Swapping side chains on a nanobody against IrpA

The target is iron-regulated protein A (IrpA) from the cyanobacterium Synechococcus elongatus, possibly just one domain of it. The site is a stretch of helices and loops rich in aspartate and glutamate, and the binder is a 124-residue nanobody. Every structure and outcome here is a computational prediction, with no experimental measurement behind it.

Target sequence: LITNQTIQGFVDQVVVPSYVSVAAGATQLEQALQTYQQAPTAANLEAARQAWRVARDRWEQTECFAFGPADSEGFDGAMDTWPIDRQGLKTAAAQPVEQREDSRKGFHAIEELLFAATEPTLSDRQHLVILATDLTKQAQGLVTRWQQASDQPAYRSVLLSAGSTDSAYPTLNAAGTEIVQGLVDSLSEVASEKIGGPLETQEPDRFESFVSRNTLSDLRNNWTGAWNVYRGQRSDGVAAGSLQQRLQQQHPVIAQQLDQQFATARQALWAIPEPIETNLASPRGKVAVLTAQTAIAAVSDTLERQVLPLVQ

Starting nanobody: EVQLVESGGGLVQPGGSLRLSCAASGFTFSYYAMGWFRQAPGQEREFVALISRSGGSTDYSDSAKGRFTISRDNAKNTVYLQMNSLKPEDTGVYFCAAKRGYKYYPTPASYDYWGQGTQVTVSS

Computed backbone of the complex, before any changes:
């Protein structure tokens, strides 16, 4: 099922461009927060809030491939730890960011200072720039770890050499297992934790991006990221050698089922009224959220039960 | 079948130390984040510590910070909890647990697999 073309497309058409896009978004957020600090107008606040949402959109499309350096070198923790330590964040401004626990930095620390109040204080504006500079450094570091060798090989090279004795992936199927497992994990987390937790407890602040009301965008980007991995590219169409194309050729019934399930999940996710955090309590909102949960779980279940065995 | 087997619990005086181990089998250990929880009599399970699948990231409850250290050895399929400066409030059954990913880790429901627990008693 998995070929060298499959792995190369995944890395070069999806993963690396996605991380480059995140780094660009983090840079734009840093610039917007610097401008806001220098000139704290309503227009500059809104521009900074929009830059955060753009960077967040890009980051959330990378969730299903947060293996390798994102995990082992702590980038995901530094960028995306949630929940945050709200009390500690308020006093952390004097603490050098490189000495902070992950719960006092990253996207959600920025989210708290940028969105929780109607207007950030002078101290908040200074702190936001420090946090955004670190976020940019982490995002650029992750790109570097995938693209450039140092005392460890570039992670691109680790995946592209799958099947050789020099790779952490001794077979093509080992690399394929990592890719498919990433899809399963991301989509099952969306269904069971990101949607399931708040739905079960009826507590809107259990939504990850409650503070900014950005959770529905996060979920839609998680779907988009998984869809891009499945298709082997970030643009419309189906990439040659992609998981989707290989399944269409070798297991067309599974491929047709997955294509339908992805489409149904998209339709259900985009039917949820915005913002998800305030619409969860309404009868229409509950039905829409439950429908999306079920549809996303179906994608994850098919990937786990029918596709994962094919790469193992 | 999946098994998580804790060991290393026991009775210790306040200020003492214990090292817990959790041996895993029946799943691909290196794909899972591992956590420790504890449960005192009449209380809900409470998060203690988490370690990411490769060990690159850790997190701790407020009560564990500075006193406890989580670690893992993926070659041995084992996760550890070093507990120092133990207090009577640390008394309880300690469980290891496994989940995919590391978000939502304070919530017991997010974990796929659980051990049976090992008793830790801190008594003066």
């Amino acid at each position: 099922l998995i070929t060298n073309q499959t792995i190369q497309g995944f890395v070069d058409q999806v993963v690396v461009p996605s991380y480059v896009s995140v780094a660009a978004g983090a840079t734009q957020l840093e610039q917007a927060l610097q401008t806001y600090q220098q000139a704290p107008t309503a227009a500059n606040l809104e521009a900074a809030r929009q830059a955060w949402r753009v960077a967040r959109d890009r980051w959330e499309q990378t969730e299903c491939f947060a293996f390798g350096p994102a995990d082992s070198e702590g980038f995901d923790g530094a960028m995306d730890t949630w929940p945050i330590d709200r009390q500690g964040l308020k006093t952390a401004a004097a603490q050098p960011v490189e000495q902070r626990e992950d719960s006092r930095k990253g996207f959600h620390a920025i989210e708290e200072l940028l969105f929780a109040a109607t207007e950030p204080t002078l101290s908040d504006r200074q702190h936001l720039v420090i946090l955004a500079t670190d976020l940019t450094k982490q995002a650029q570091g992750l790109v570097t770890r995938w693209q450039q060798a140092s005392d460890q090989p570039a992670y691109r090279s680790v995946l592209l050499s799958a099947g050789s004795t020099d790779s952490a992936y001794p077979t093509l199927n080992a690399a394929g297992t990592e890719i498919v497992q990433g899809l399963v994990d991301s989509l099952s987390e969306v269904a069971s934790e990101k949607i399931g937790g708040p739905l079960e407890t009826q507590e809107p602040d259990r939504f990850e991006s409650f503070v900014s009301r950005n959770t529905l965008s996060d979920l839609r980007n998680n779907w988009t990221g998984a869809w891009n991995v499945y298709r082997g590219q970030r643009s419309d169409g189906v990439a040659a050698g992609s998981l989707q194309q290989r399944l269409q050729q070798q297991h067309p019934v599974i491929a047709q089922q997955l294509d339908q399930q992805f489409a149904t999940a998209r339709q259900a996710l985009w039917a949820i009224p915005e913002p998800i955090e305030t619409n969860l309590a309404s009868p229409r909102g509950k039905v829409a959220v439950l429908t999306a949960q079920t549809a996303i779980a179906a994608v994850s279940d098919t990937l786990e039960r029918q596709v994962l065995p094919l790469v193992q | 079948e999946v098994q998580l087997v804790e060991s290393g619990g026991g009775l210790v005086q306040p200020g003492g130390s214990l090292r817990l181990s959790c041996a895993a089998s029946g799943f691909t250990f290196s794909y899972y984040a591992m956590g420790w929880f504890r449960q005192a009599p009449g209380q809900e399970r409470e998060f203690v510590a988490l370690i990411s699948r490769s060990g690159g990231s850790t997190d701790y409850s407020d009560s564990a910070k500075g006193r406890f250290t989580i670690s893992r050895d993926n070659a041995k399929n084992t996760v550890y909890l070093q507990m120092n400066s133990l207090k009577p409030e640390d008394t309880g059954v300690y469980f290891c647990a496994a989940k995919r990913g590391y978000k939502y880790y304070p919530t017991p429901a997010s974990y796929d697999y659980w051990g049976q627990g090992t008793q830790v008693t801190v008594s003066s």

Residues are numbered sequentially along each chain, without an antibody numbering scheme. Of the nanobody's three binding loops, CDR1 starts out against target T177, CDR2 hydrogen-bonds to target D71 and S72, and CDR3 forms salt bridges with target acids including D80, D185 and E193. Each design makes its swaps in the best nanobody so far, called the parent sequence, and is compared with it.

In CDR3, R100 lies against target D185 and forms a salt bridge with it. Does R100K make a better binder? No, the two are predicted to be on par, and the parent sequence stays. The lysine still touches target D185 but pairs its charge with target E304, which suggests that either positive side chain can serve here.

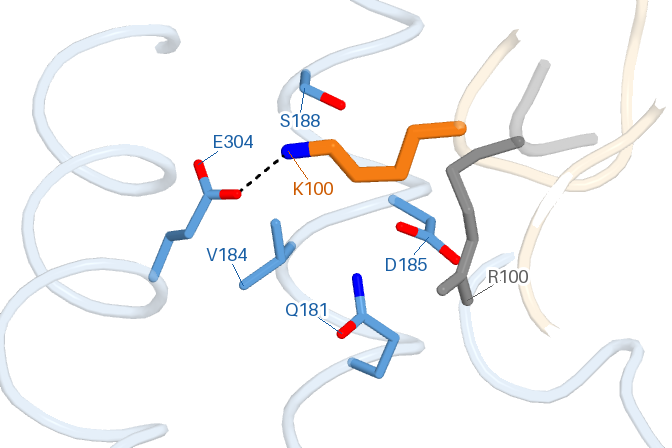
R100K near target D185 and E304, with the old side chain in gray, the new one in orange and target residues in blue. These views use one predicted model apiece and draw its polar contacts as dashes; only those that persist from model to model count as bonds in the text.

Further along CDR3, S110 rests on target E193. Does S110K reduce affinity? No, predicted affinity seems steady, and the swap is not kept. The lysine forms salt bridges with target E193 and E200 and a hydrogen bond to the backbone of target S192. Contacts lost elsewhere, or the cost of pulling charges out of water, may cancel the benefit.

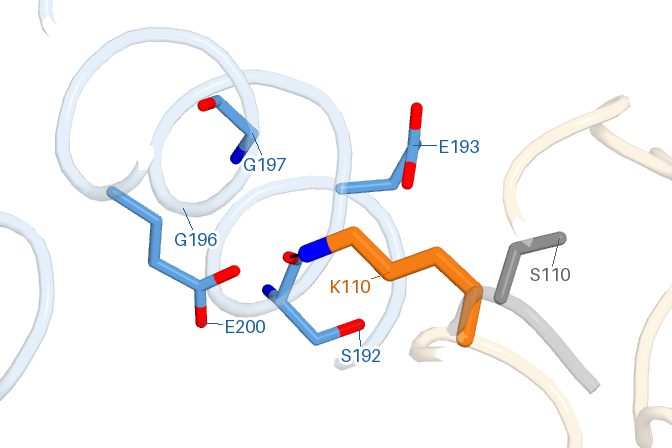
S110K beside target S192, E193 and E200.

Y104 in CDR3 only grazes target W82. What is the likely effect of Y104W? A slight predicted gain in binding, so this becomes the parent sequence. The tryptophan finds no lasting partner, but binder Y102 now reaches target C64 and binder K103 hydrogen-bonds to the backbone of target D80. The benefit may come indirectly, through the shape of the loop.

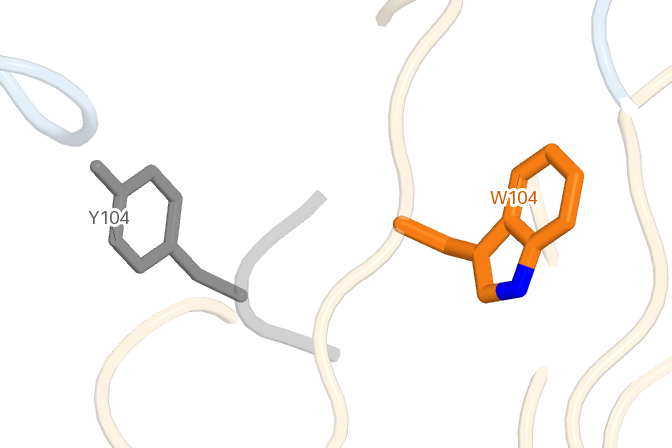
Y104W, with the old binder laid onto the new pose and no target residue close enough to draw.

T28 in CDR1 and W104 have no stable contacts, while S54 in CDR2 hydrogen-bonds to target D71 and S72. Is the binder worse after T28I, S54Y and W104Y? No, it is predicted to bind about the same, and nothing is carried forward. Y54 leans on target D71 and S72, and the backbones of binder R53 and G56 now bond to that aspartate, perhaps making up for the bonds the serine supplied.

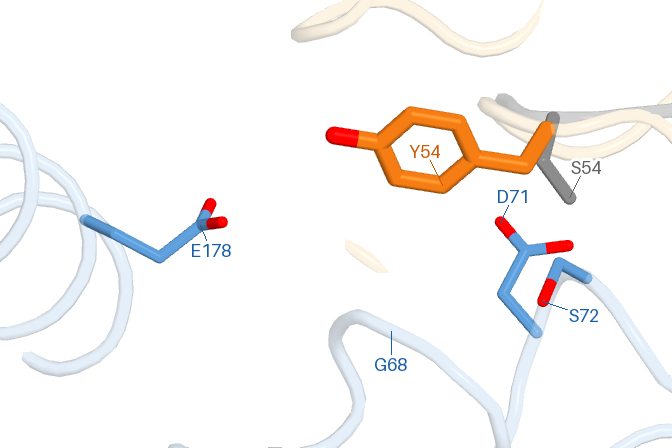
S54Y with target G68, D71, S72 and E178.

Binder R53 pairs with target E178, binder R100 with target D185 and E304, and binder Y105 sits against target W82, E189 and E193. What happens to binding with R53Y, R100E and Y105W? It is predicted to fall sharply, so the parent sequence stands. The nanobody cannot be placed reliably, leaving no new contacts to interpret. Removing two positive charges and adding a negative one opposite an acidic surface is a plausible cause, though the swaps are not separated.

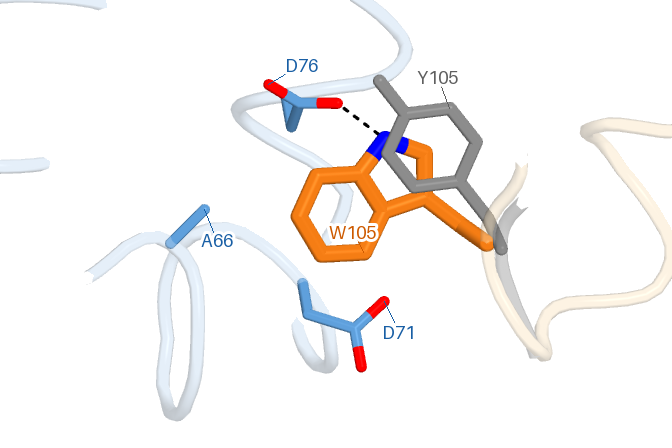
Y105W with target A66, D71 and D76, the old binder laid onto the new pose.

Y102 in CDR3 nestles against target C64, A66, F67 and G182, while binder W104 has no regular partner. Do Y102W and W104Y make a better binder? No, a far poorer one by prediction, with no dependable pose, and both are dropped. Tyrosine at 104 made little difference earlier, so suspicion falls on Y102W, whose larger ring may not fit the space.

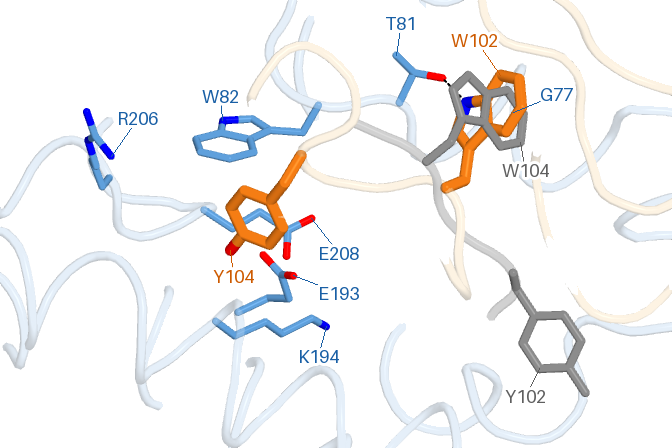
Y102W and W104Y with target W82, E193 and R206, the old binder laid onto the new pose.

Binder W104 stays clear of the target, whereas Y105 touches target W82, E189 and E193 and hydrogen-bonds to E189. Do W104Y and Y105W reduce affinity? Yes, computed affinity seems to dip slightly, and neither is kept. Y104 meets target W82, and W105 holds target W82 and E193 but loses E189. Undoing the earlier gain at 104 could explain a dip this small, so the missing hydrogen bond may cost little.

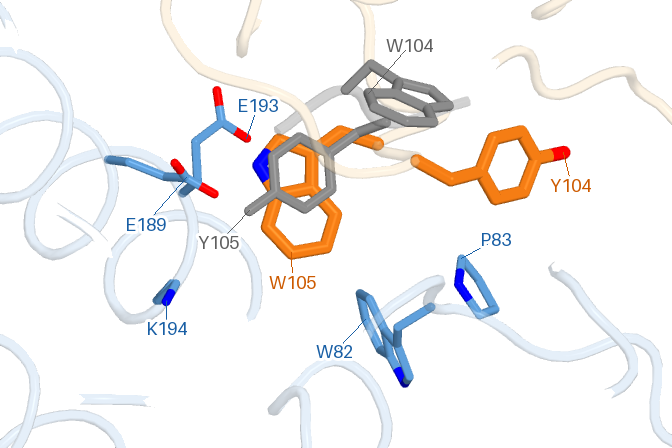
Y105W and W104Y near target W82, E189 and E193.

Neither L50 in CDR2 nor W104 holds a steady contact, and S54 bonds to target D71 and S72. What is the likely effect of L50R, S54Y and W104Y? A predicted gain in binding, and all three enter the parent sequence. Y54 again lies on target D71 and S72, more of the CDR2 backbone bonds to that aspartate, and binder Y102 bonds to the backbone of target C64. The same swaps at 54 and 104 were neutral alongside T28I, which points toward L50R. The arginine has no direct partner, but may be attracted to the acidic surface from a distance.

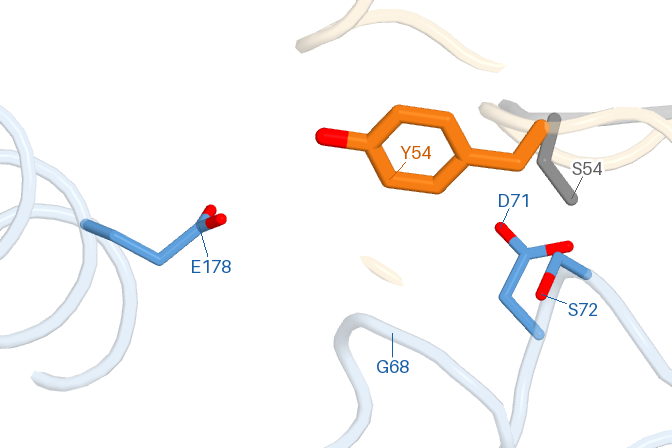
S54Y beside target D71 and S72.

Binder R100 pairs with target D185 and E304, and binder Y102 contacts target E63, C64, A66 and G182. Is the binder worse after R100N and Y102K? Yes, it is predicted to bind far worse, and the design is set aside. N100 only brushes target Q181 and D185, while K102 forms salt bridges with target E63 and D76. These apparently cannot repay the combined loss of the arginine's charge and the tyrosine's fit.

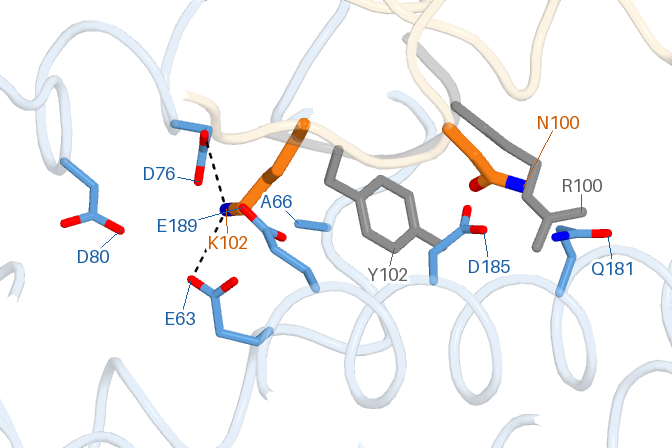
Y102K and R100N among target E63, D76, Q181 and D185.

R50 and T107 lack stable contacts, and S57 in CDR2 skims target D71, G77, T81 and D102. What happens to binding with R50L, S57K and T107E? It is predicted to drop steeply, so the parent sequence is unchanged. No trustworthy pose emerges to explain why. Lysine might crowd position 57, or glutamate at 107 might be repelled by the target's acids.

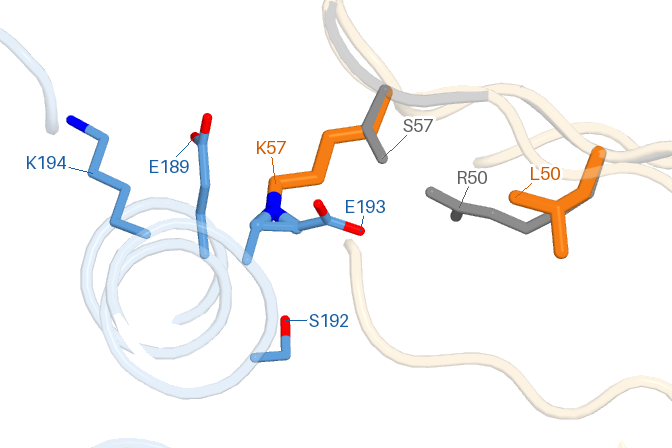
S57K and R50L with target E189, S192, E193 and K194, the old binder laid onto the new pose.

Binder S30, R50 and T107 have no lasting partners, while Y54 rests on target D71 and S72. Do S30D, R50L, Y54R and T107Y make a better binder? Yes, a far better one by prediction, and it becomes the parent sequence. R54 keeps the tyrosine's contacts and adds a salt bridge to target E178, Y107 settles against target R206, and binder K99 pairs with target E189. Both added charge pairing and added aromatic surface could contribute, so no single swap earns the credit.

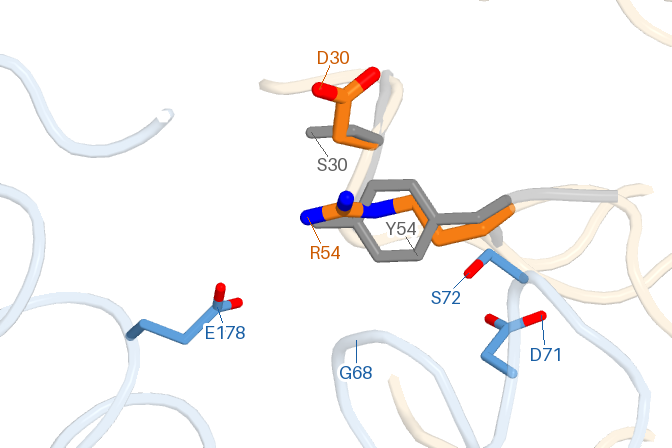
Y54R and S30D with target D71, S72 and E178.

In CDR3, Y102 covers the target patch around C64 and F67, Y105 meets target W82, E189 and E193, and Y107 touches target R206. Do Y102S, Y105S and Y107S reduce affinity? Yes, predicted affinity seems to decrease greatly, and the tyrosines stay. The complex has no reliable arrangement with the serines, which are probably too small to replace the surface these rings bury together.

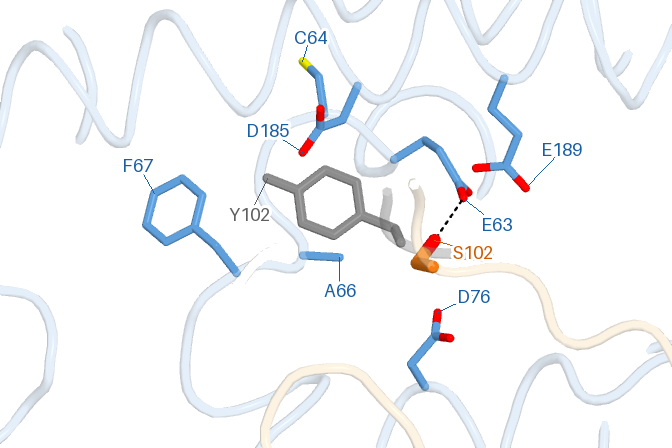
Y102S with target E63, C64, A66 and F67.

Binder Y32, T58 and A109 make no steady contacts, while R54 touches target D71 and S72 and pairs with target E178. What is the likely effect of Y32H, R54Y, T58K and A109S? A gain in modelled binding, and all four are carried forward. The contacts do not explain it: Y54 gives up the salt bridge, and the other new residues find no firm partner. That bridge therefore looks dispensable.

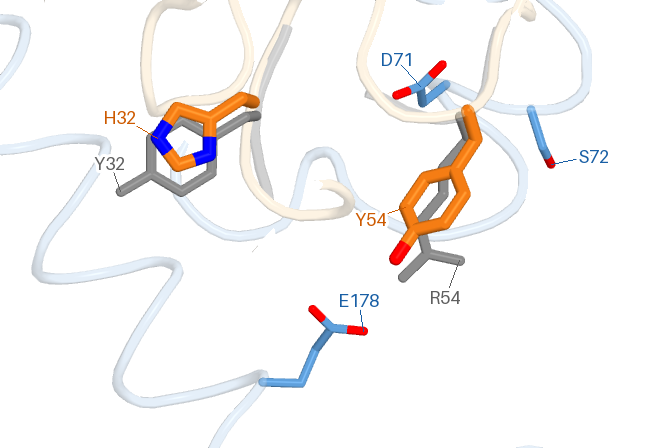
R54Y and Y32H with target D71, S72 and E178.

In CDR1, Y31 touches target Q181 and H32 has no stable contact, while Y107 in CDR3 lies on target R206. Is the binder worse after Y31W, H32Y and Y107W? No, it is predicted to bind slightly better, giving a new parent sequence. W31 spreads over target T177, E178 and Q181, and W107 over target W82, P83 and R206. Binder Y32 stays unengaged, so the broader rings are the likeliest reason.

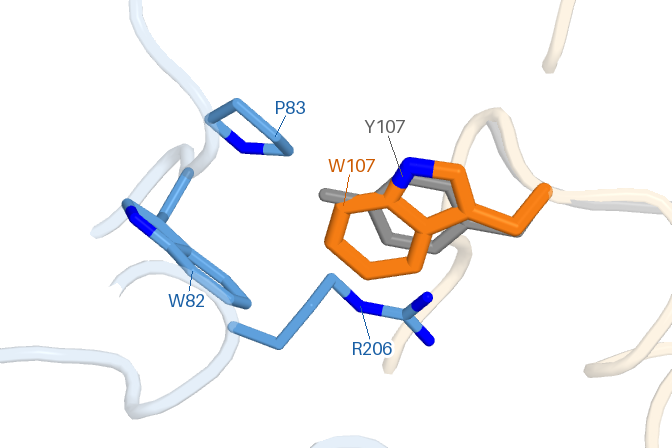
Y107W beside target W82, P83 and R206.

W31 now spans target T177, E178 and Q181, W107 spans target W82, P83 and R206, and binder Y113 has no regular partner. What happens to binding with W31Y, W107Y and Y113H? It is expected to go down slightly, so the parent sequence holds. Y31 retains only target Q181, Y107 only target R206, and H113 adds no contact. This fits a modest advantage for the tryptophans as a pair.

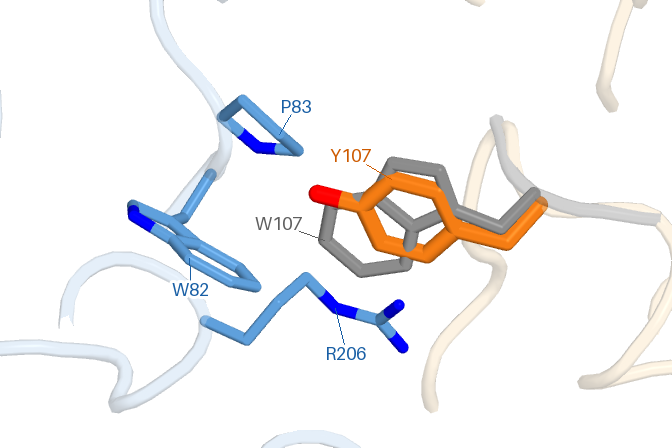
W107Y beside target W82, P83 and R206.

Binder Y54 lies over target D71 and S72, and binder S109 just reaches target E200. Do Y54S and S109A make a better binder? No, the predictions put them level with the parent sequence, which stays. S54 hydrogen-bonds to target D71 and S72, while the backbones of binder R53 and G56 let go of the aspartate. Serine and tyrosine again seem to offer comparable ways of holding this spot.

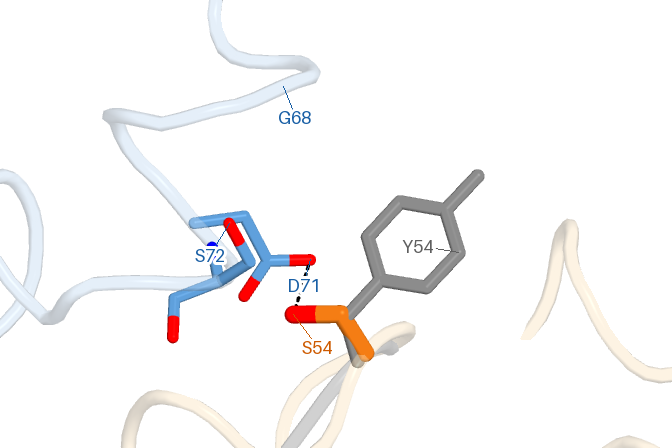
Y54S with target G68, D71 and S72.

W31 sits on the target helix bearing T177, E178 and Q181, and W107 on target W82, P83 and R206. Do W31T and W107D reduce affinity? Yes, computed affinity seems to fall a long way, and neither is kept. T31 scarcely reaches target Q181, and D107 trades broad contact for a salt bridge with target R206. Lost aromatic surface probably outweighs that bridge, and another acid may be unwelcome at this site.

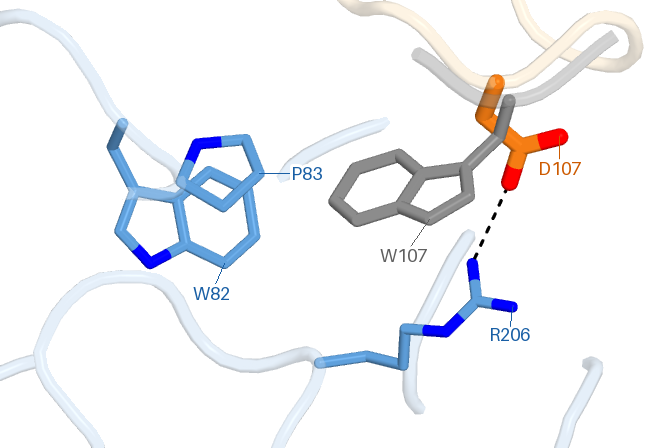
W107D with target W82, P83 and R206.

In CDR2, S52 and the backbone of G56 hydrogen-bond to target D71, while P106 in CDR3 rests on target P83. What is the likely effect of S52N, G56S and P106V? A large predicted loss in binding, and the swaps are discarded. N52 still bonds to target D71, but S56 shifts to target S72, the backbones of binder R53 and Y54 release the aspartate, and V106 loses target P83. Glycine and proline have unusual backbone preferences, so replacing them may reshape both loops, though the blame cannot be divided.

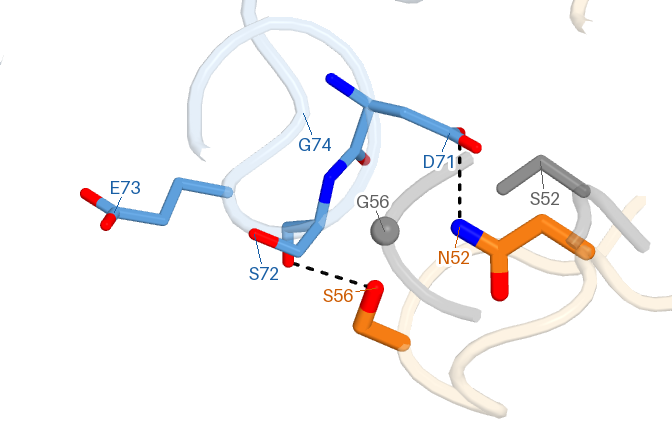
G56S and S52N near target D71, S72, E73 and G74.

The best design overall is the one produced by Y31W, H32Y and Y107W. It differs from the starting nanobody by S30D, Y31W, S54Y, T58K, T107W and A109S, and is predicted to bind far better, with a confidently modelled interface.

Final nanobody: EVQLVESGGGLVQPGGSLRLSCAASGFTFDWYAMGWFRQAPGQEREFVALISRYGGSKDYSDSAKGRFTISRDNAKNTVYLQMNSLKPEDTGVYFCAAKRGYKYYPWPSSYDYWGQGTQVTVSS

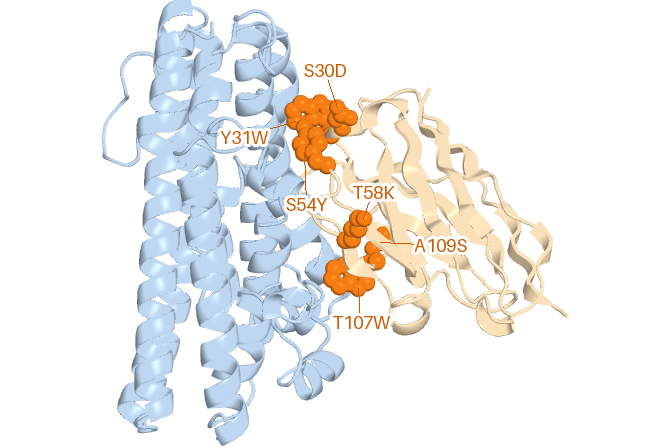
The whole final complex, with the target in pale blue, the binder in pale orange and side chains that differ from the start as orange spheres.

Against this target, the predictions favor aromatic rings supported by positive charges. In CDR3, that means tyrosine at 102 against target C64, A66, F67 and G182, an aromatic at 105 against target W82 and E193, and another at 107 against target R206. Tryptophans at 107 and at 31, the latter covering target T177, E178 and Q181, together seem slightly preferable to tyrosines. Around the rings, binder R53, K99, R100 and K103 pair with target acids including E178, E189, D185 and D80, respectively, and lysine also serves at 100.

In CDR2, the favored designs hold target D71 through binder S52 and the backbone of residues 53, 54 and 56. Position 54 is permissive, accepting serine, tyrosine or arginine. Binder D30, K58 and S109 arrive with improved designs, but their individual value is unresolved.

The predictions argue against replacing binder Y102, shrinking the contacting aromatics, removing the positive charges at 53 and 100, putting an acid at 107, or disturbing S52, G56 and P106, although each warning comes from swaps made in combination. An extra salt bridge is no guarantee of better predicted binding here, especially when a well-seated ring is given up to make it.